Interviewer: What surface of the target does the binder cover?

Designer: A mostly helical patch on a thioredoxin family protein from Vibrionaceae, with hydrophobic side chains bordered by polar and charged ones. The binder is a nanobody. Every structure and every verdict on binding here comes from computation, with nothing measured.

Interviewer: Here are the sequences, numbered straight along each chain with no antibody scheme.

Target: MIRFLFLPLLLVSSMAAARPDNIYDPSRDAFSDYQNARISASSKHQNIFVIAGGNWCSYCYKFERNLKESALDLVIENNFILMKANFGDGNDNERFFSLFPEITIYPHIMIISPEGKLLESTVPSTESEFRGLLSKYAVTATSA

Starting nanobody: EVQLVESGGGLVQAGGSLRLSCVASGITISNDVLAWYRQPPGNERDWVATIYDTLTAYADSVKGRFTVSRDNAKNTLYLQMNSLEPEDTATYYCWDVDADIWGQGTLVTVSS

Computed backbone of the complex, before any changes:
Amino acid sequence: MIRFLFLPLLLVSSMAAARPDNIYDPSRDAFSDYQNARISASSKHQNIFVIAGGNWCSYCYKFERNLKESALDLVIENNFILMKANFGDGNDNERFFSLFPEITIYPHIMIISPEGKLLESTVPSTESEFRGLLSKYAVTATSA
Amino acid sequence: EVQLVESGGGLVQAGGSLRLSCVASGITISNDVLAWYRQPPGNERDWVATIYDTLTAYADSVKGRFTVSRDNAKNTLYLQMNSLEPEDTATYYCWDVDADIWGQGTLVTVSS
């Protein structure tokens, strides 16, 4: 007659380094998102701010964290049509990326007019260069 | 010594207006990302508004009522608060995000 001793199971929550939450959605079609962004950009008289990257990209996570910590994410959302374009993780979004010059370094920023004109394509090397893009390409509400 | 000093808080009736000032000394704020936060009694700090260059952003709860601006000659950040509501009652803080320096706060009380 084997008697199992009841022993309370101590749940040790291992604080193993959790992977960051996804910041890109590989299931999205960036071409379709771009067409919707063009409609919104035309309606609001704002340029499209594209951030190309993926969940594999450690610099993309650092970039996102820096935007949030500086509150510049809120400035972008209020002054541009923000679009994140996924590359990798089983979806390279070739139809979207083929519209523009080849991107090889991530995160990559493109600024596109409502009419679909590529105004800027760059990997900013400094915070000052990045912030300069916001000042240069944000459209004030005085012209319509 | 580097500091930010808020002023202009006080008691105001609902529907009233206040203008908050944040004067910087020991640093130049003209090229910085600057923000206003508020802390309602017994709550955490909430974002109110951000300014960078000529670009502004506002929390939904204050859009159309509050205006953030900057006077570079006076090294001063402003928050114009119109159509005040009792829910706007809080201590208001300015933050130079780039310098990572907070002011001491100014209390705004909106009575019903």

How do they meet?

Designer: Largely through CDR2, where the binder's T50, Y52, L55 and A57 cover the target's A71, L72, L74, V75, L134 and A138. CDR1's V33 also meets target L72, framework W47 meets target L74, and CDR3's D98 forms a salt bridge with target R131.

Interviewer: Each candidate makes substitutions in the running best, initially this nanobody. What about V33->T, L55->R and Y58->F?

Designer: The predicted effect is strongly negative, and no reliable pose emerges. The binder's L55 lies against target V75, N79, L134 and A138, so arginine may be bringing charge into a largely nonpolar spot. The other substitutions could contribute too.

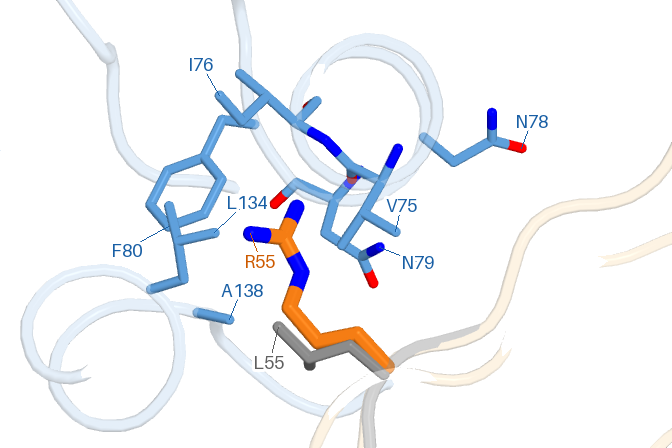
L55->R overlaid on the earlier pose near target V75, L134 and A138, with old side chains gray, new ones orange and target residues blue. These views use one predicted model apiece and draw its polar contacts as dashes; some don't hold up in repeat predictions, and the text doesn't count them.

Interviewer: And T56->N, A57->F and Y58->L?

Designer: They are predicted to be very harmful, leaving the placement uncertain. The binder's small A57 fits against target L74, V75 and N78, where a phenyl ring may lack room. Next door, binder T56 has a backbone hydrogen bond with target N79 that crowding could disturb.

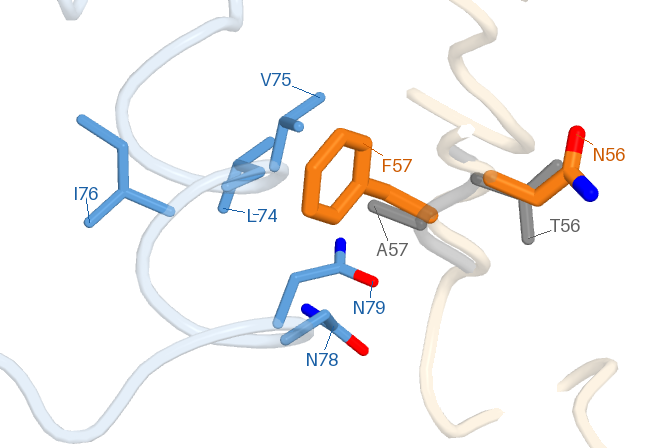
A57->F and T56->N overlaid on the earlier pose, with target L74, V75, N78 and N79.

Interviewer: What do L55->F and Y58->S do?

Designer: Their predicted effect is heavily negative, with no trustworthy pose. The binder's Y58 only grazes target N78, so I suspect position 55 more. Phenylalanine is hydrophobic, but its rigid ring may not fit between target V75 and L134.

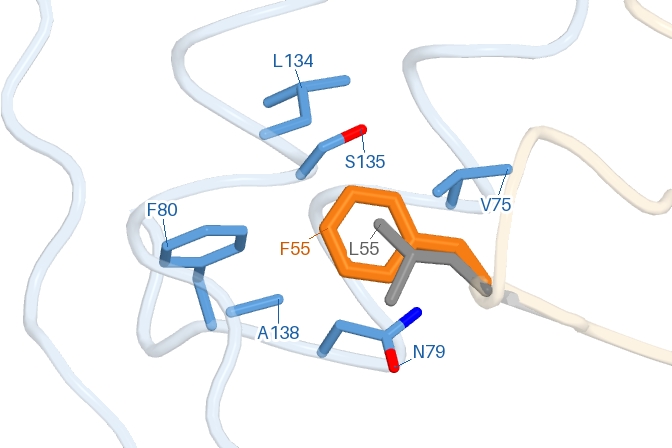
L55->F overlaid on the earlier pose, with target V75, L134 and A138.

Interviewer: How about I29->L, T54->S and D100->K?

Designer: That set is predicted to be harmful. None of the original residues touches the target consistently. Afterwards the binder's S54 brushes target T140, and its T56 gains a backbone hydrogen bond with target N78. These contacts don't explain the decline.

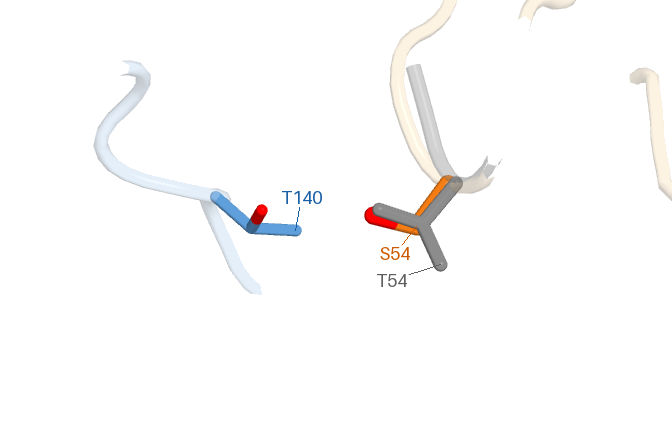
T54->S beside target T140.

Interviewer: Take V33->Q, L55->T and A57->V.

Designer: The predicted effect is sharply negative, and the binder has no dependable placement. Its positions 33 and 55 become more polar where they face target L72 and L134, while 57 grows a branch beside target V75. Any of these could be responsible.

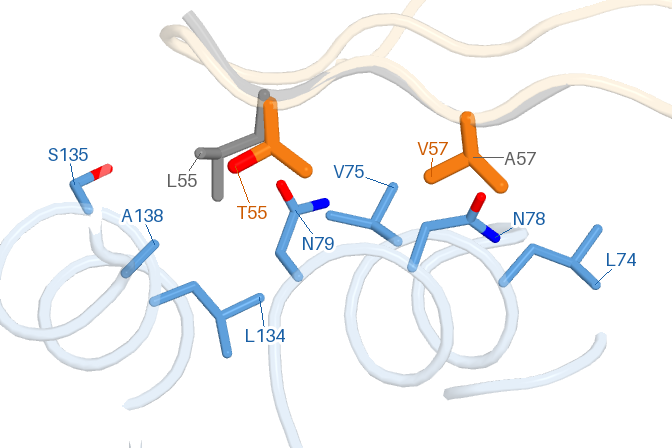
L55->T and A57->V overlaid on the earlier pose, with target L74, V75 and L134.

Interviewer: What happens with Y52->M, L55->I and V97->P?

Designer: The predicted effect is positive, making this the running best. The binder's M52 keeps tyrosine's contacts with target L72 and R131 and adds L134, perhaps because a flexible chain follows the surface better. Binder I55 retains target N79 and A138 but gives up V75 and L134, and P97 stays against target S70. The binder's Y58 gains a backbone hydrogen bond with target N78, although its D98 now lies near the like-charged target E127. No single substitution can take the credit.

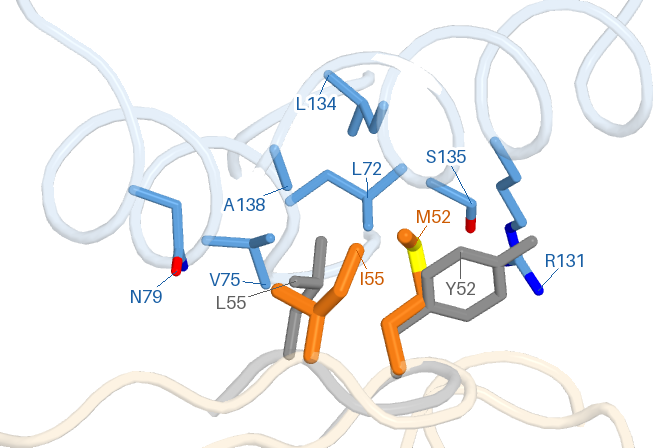
Y52->M and L55->I, with target L72, R131, L134 and A138.

Interviewer: From there, D53->N, T56->I and A57->V?

Designer: Together they are predicted to be very harmful, and the pose becomes unreliable. The binder's D53 only skims target S135. The likelier trouble is extra bulk at binder 56 and 57, which lie against target N79 and N78.

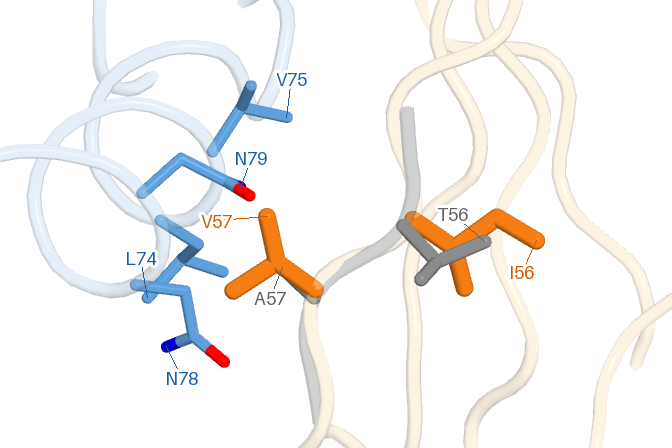
A57->V and T56->I overlaid on the earlier pose, with target N78 and N79.

Interviewer: And N31->I with D53->S?

Designer: Here the predicted effect is negative. The binder's N31, in CDR1, lightly touches target R131, and isoleucine loses that contact. Serine at 53 grazes target S135 just as aspartate does. Such faint differences leave the cause unclear.

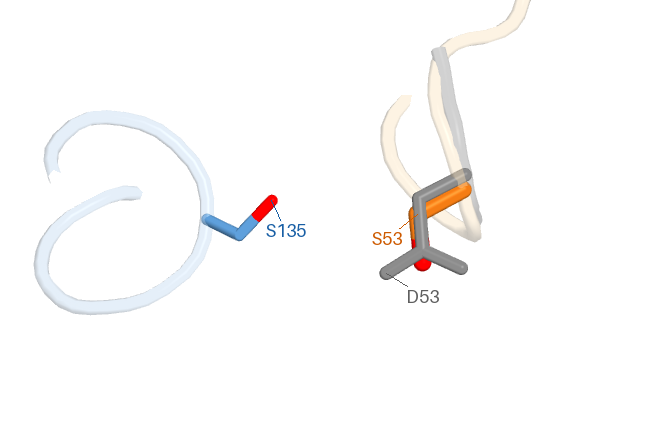
D53->S beside target S135.

Interviewer: What about T50->V, D53->L and Y58->S?

Designer: This candidate is predicted to be helpful and becomes the running best. Valine at binder 50 keeps the contact with target V75 while replacing a hydroxyl with a methyl, plausibly a better match. Binder L53 brushes target R131 and S135, and S58 trades the backbone hydrogen bond with target N78 for a light touch. The binder's W47 also gains target N78, and its M52 gains V75. Since Y58->S is tolerated here, L55->F looks more responsible for that earlier pair's result.

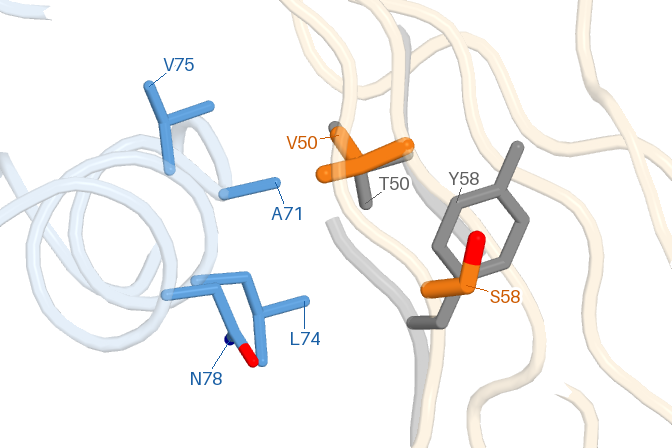
T50->V and Y58->S, with target A71, L74, V75 and N78.

Interviewer: How do V33->K and A57->L fare?

Designer: They are predicted to be severely harmful, with no convincing pose. Lysine puts a charge where the binder's V33 meets target L72, and leucine may crowd target N78.

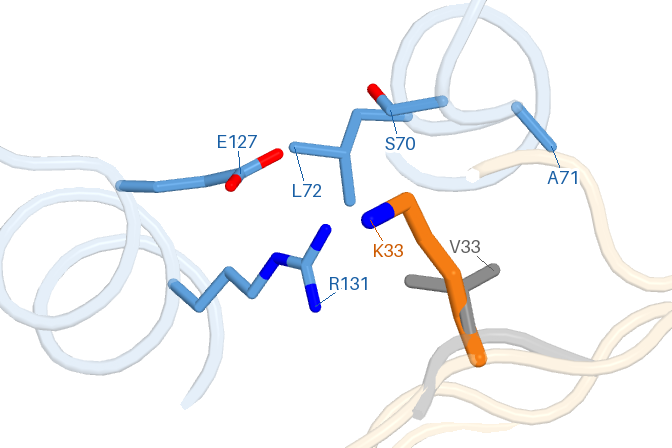
V33->K overlaid on the earlier pose, with target L72, E127 and R131.

Interviewer: Consider V50->I, M52->S and W95->D.

Designer: The predicted effect is strongly negative, and the binder docks differently. Its M52 spans target L72, V75, R131, L134 and S135, whereas serine holds no consistent contact. Binder I50 moves to the target's S58 and Y61. Binder D95, replacing a CDR3 tryptophan that skims target K68, E69 and A71, hydrogen bonds to the target's S58. Losing methionine's hydrophobic reach may release the original site.

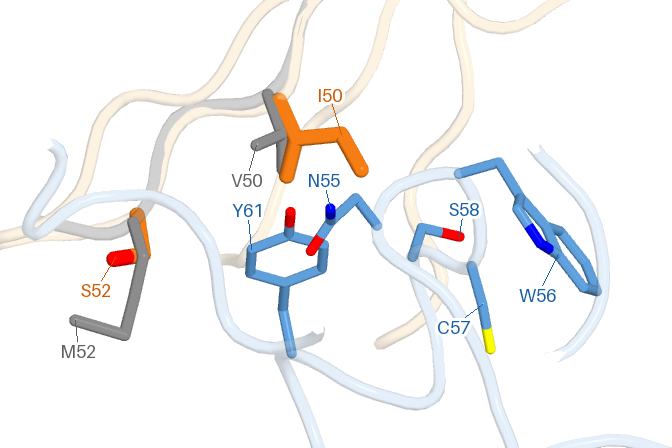
V50->I and M52->S, with the earlier binder overlaid on this candidate's pose near target W56, S58 and Y61.

Interviewer: And L53->M with P97->V?

Designer: The pair is predicted to be helpful, so both are carried forward. The binder's M53 rests properly against target S135, and its restored V97 reaches target A71 as well as S70. Binder V50 shifts from target V75 to A71, while W47 loses target N78 and M52 loses S135. Target N78 now forms hydrogen bonds with the binder's S58, through backbone, and framework K63. The gain may come from this overall resettling.

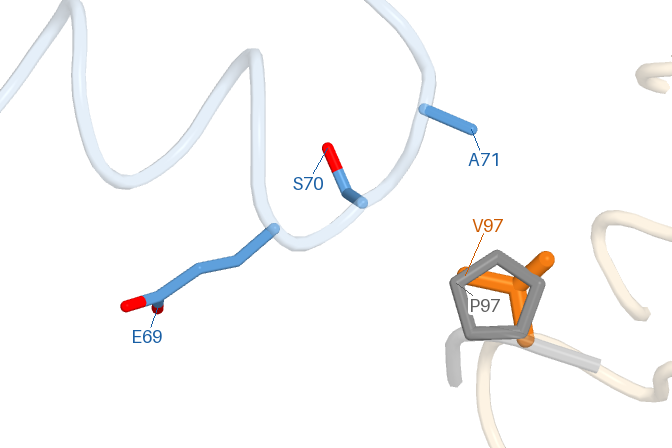
P97->V, with target E69, S70 and A71.

Interviewer: What of N31->L and V50->G?

Designer: Their predicted effect is negative, and large. Binder 31 still just brushes target R131, but glycine loses V50's contacts with target A71 and L74. The binder's M52 also loses target V75, and its V97 loses A71, suggesting that valine at 50 supports the surrounding fit.

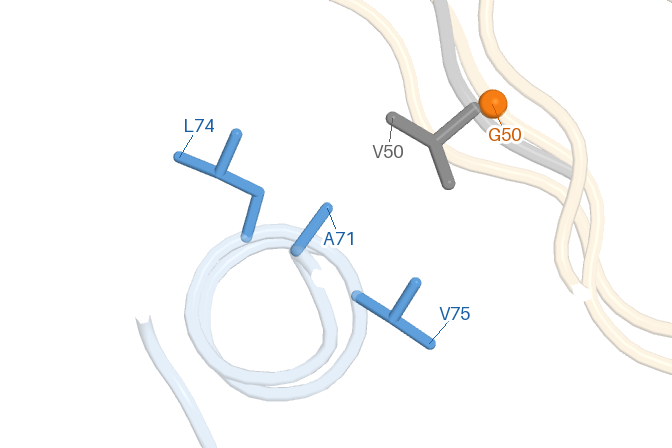
V50->G, with target A71, L74 and V75.

Interviewer: M52->D and V97->H?

Designer: These are predicted to be very harmful, and no credible pose remains. Aspartate at binder 52 puts a short, charged group by target L72, V75 and L134, probably a poor exchange even with target R131 nearby. Histidine may also be too bulky against target S70 and A71.

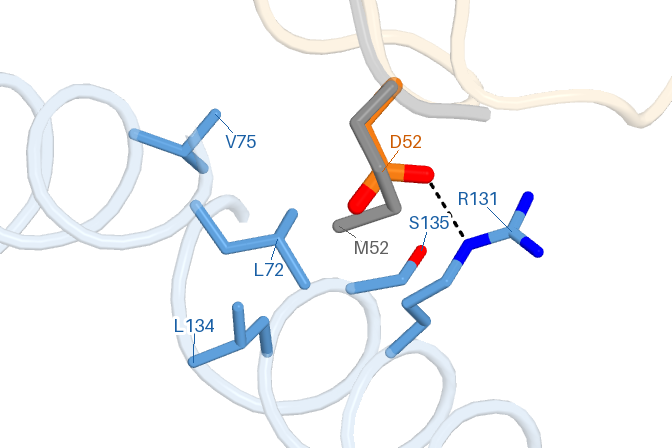
M52->D, with target L72, V75, R131 and L134.

Interviewer: How about M52->L, M53->Q and A57->V?

Designer: The predicted effect is deeply negative, with the placement unresolved. Leucine keeps binder 52 hydrophobic but branches, and glutamine makes 53 more polar beside target S135. Yet A57->V, next to target N78, recurs in candidates that lose their pose, so neither methionine is shown to be essential by this result.

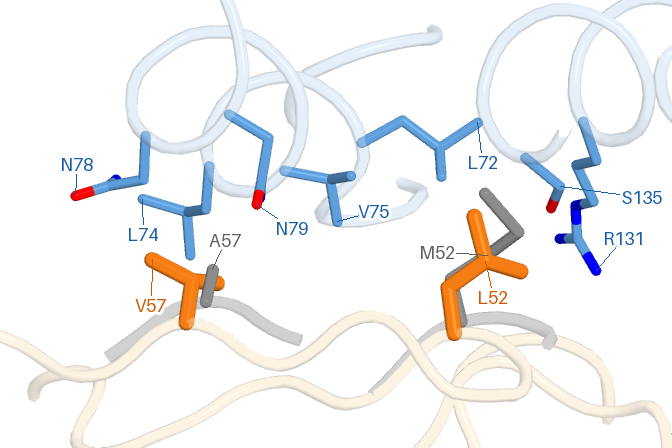
M52->L and A57->V, with target L72, V75, N78 and R131.

Interviewer: What comes of T54->G, A57->T and D98->E?

Designer: They are predicted to be highly harmful. The binder's E98 keeps the salt bridge with target R131 and no longer sits close to E127, and its T57 still touches target N78. But binder T56 and S58 lose their backbone hydrogen bonds with target N79 and N78. A larger residue between them may push the strand away, or glycine at 54, which no longer brushes target S135, may loosen the loop.

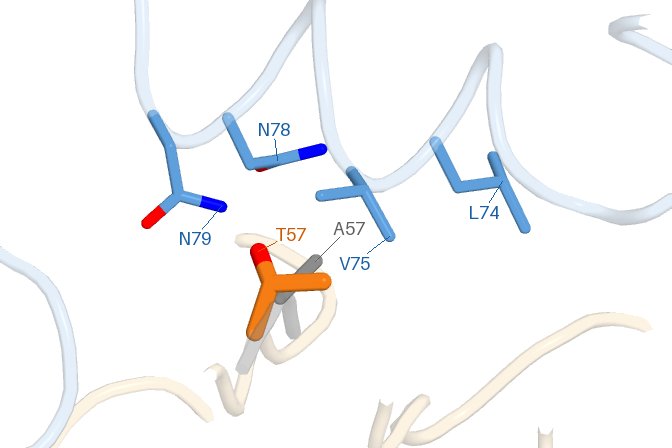
A57->T, with target L74, V75, N78 and N79.

Interviewer: And M53->Q, I55->D and S58->Q?

Designer: The predicted effect is markedly negative, with no reliable pose. The binder's I55 lies against target S135 and A138, where a carboxylate would probably lose water without gaining a charged partner. The glutamines could also disturb the contacts with target S135 and N78.

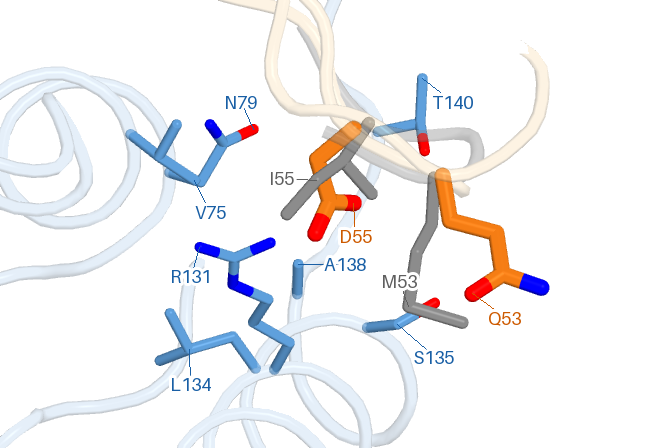
I55->D and M53->Q overlaid on the earlier pose, with target L134, S135 and A138.

Interviewer: What about D32->H, M53->D and I55->L?

Designer: That combination is predicted to be harmless but no improvement, so the running best stays. Binder 32 makes no regular contact either way. Its D53 hydrogen bonds to target S135, and L55 reaches target V75, L134 and A138, while M52 loses V75. These exchanges seem to balance.

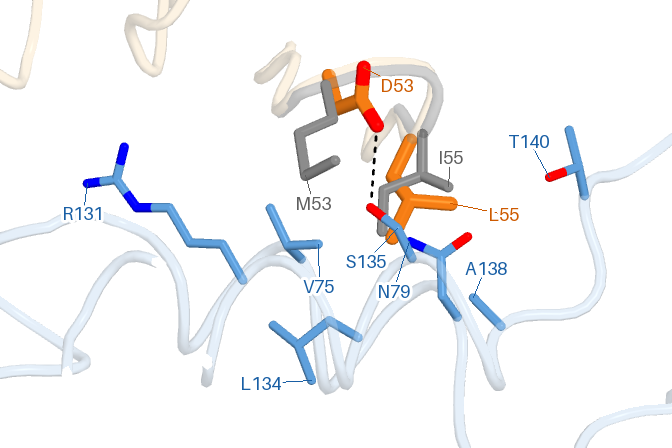
I55->L and M53->D, with target V75, L134, S135 and A138.

Interviewer: Which design is best overall?

Designer: The one carrying T50->V, Y52->M, D53->M, L55->I and Y58->S, all in or beside CDR2. Its predicted binding is far better than the starting nanobody's, and its modelled interface is confident.

Final nanobody: EVQLVESGGGLVQAGGSLRLSCVASGITISNDVLAWYRQPPGNERDWVAVIMMTITASADSVKGRFTVSRDNAKNTLYLQMNSLEPEDTATYYCWDVDADIWGQGTLVTVSS

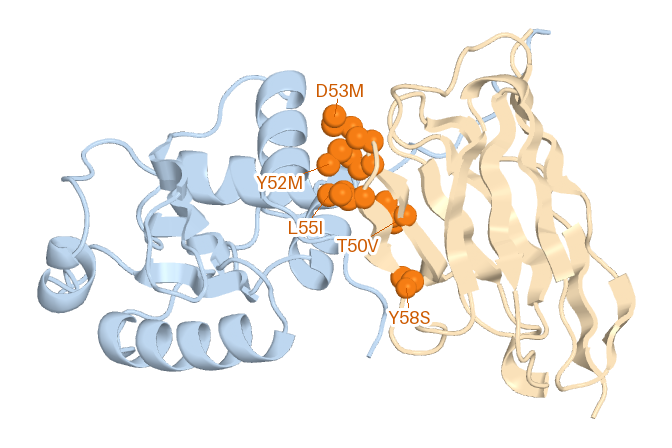
The whole final complex, with the target pale blue, the binder pale orange and side chains that differ from the start as orange spheres.

Interviewer: So what does this target want from a binder?

Designer: The predictions favor well-fitted hydrophobic side chains across its helices: valine at binder 50 against target A71 and L74, methionine at 52 across target L72, V75, R131 and L134, and isoleucine or leucine at 55 by target A138. Binder 53 can meet target S135 with methionine or a hydrogen-bonding aspartate.

They also favor alanine at binder 57, flanked by backbone hydrogen bonds with target N78 and N79. Around that core, the best design keeps valine at 33, W47 against target L74, K63 bonded to target N78, V97 against target S70 and A71, and D98 paired with target R131.

Substitutions always come in groups here, so individual blame is an inference. Still, the predictions argue against enlarging binder 57, stripping the side chain from 50, putting small polar or charged residues at 52, making 33 polar, or making 55 polar, charged or aromatic.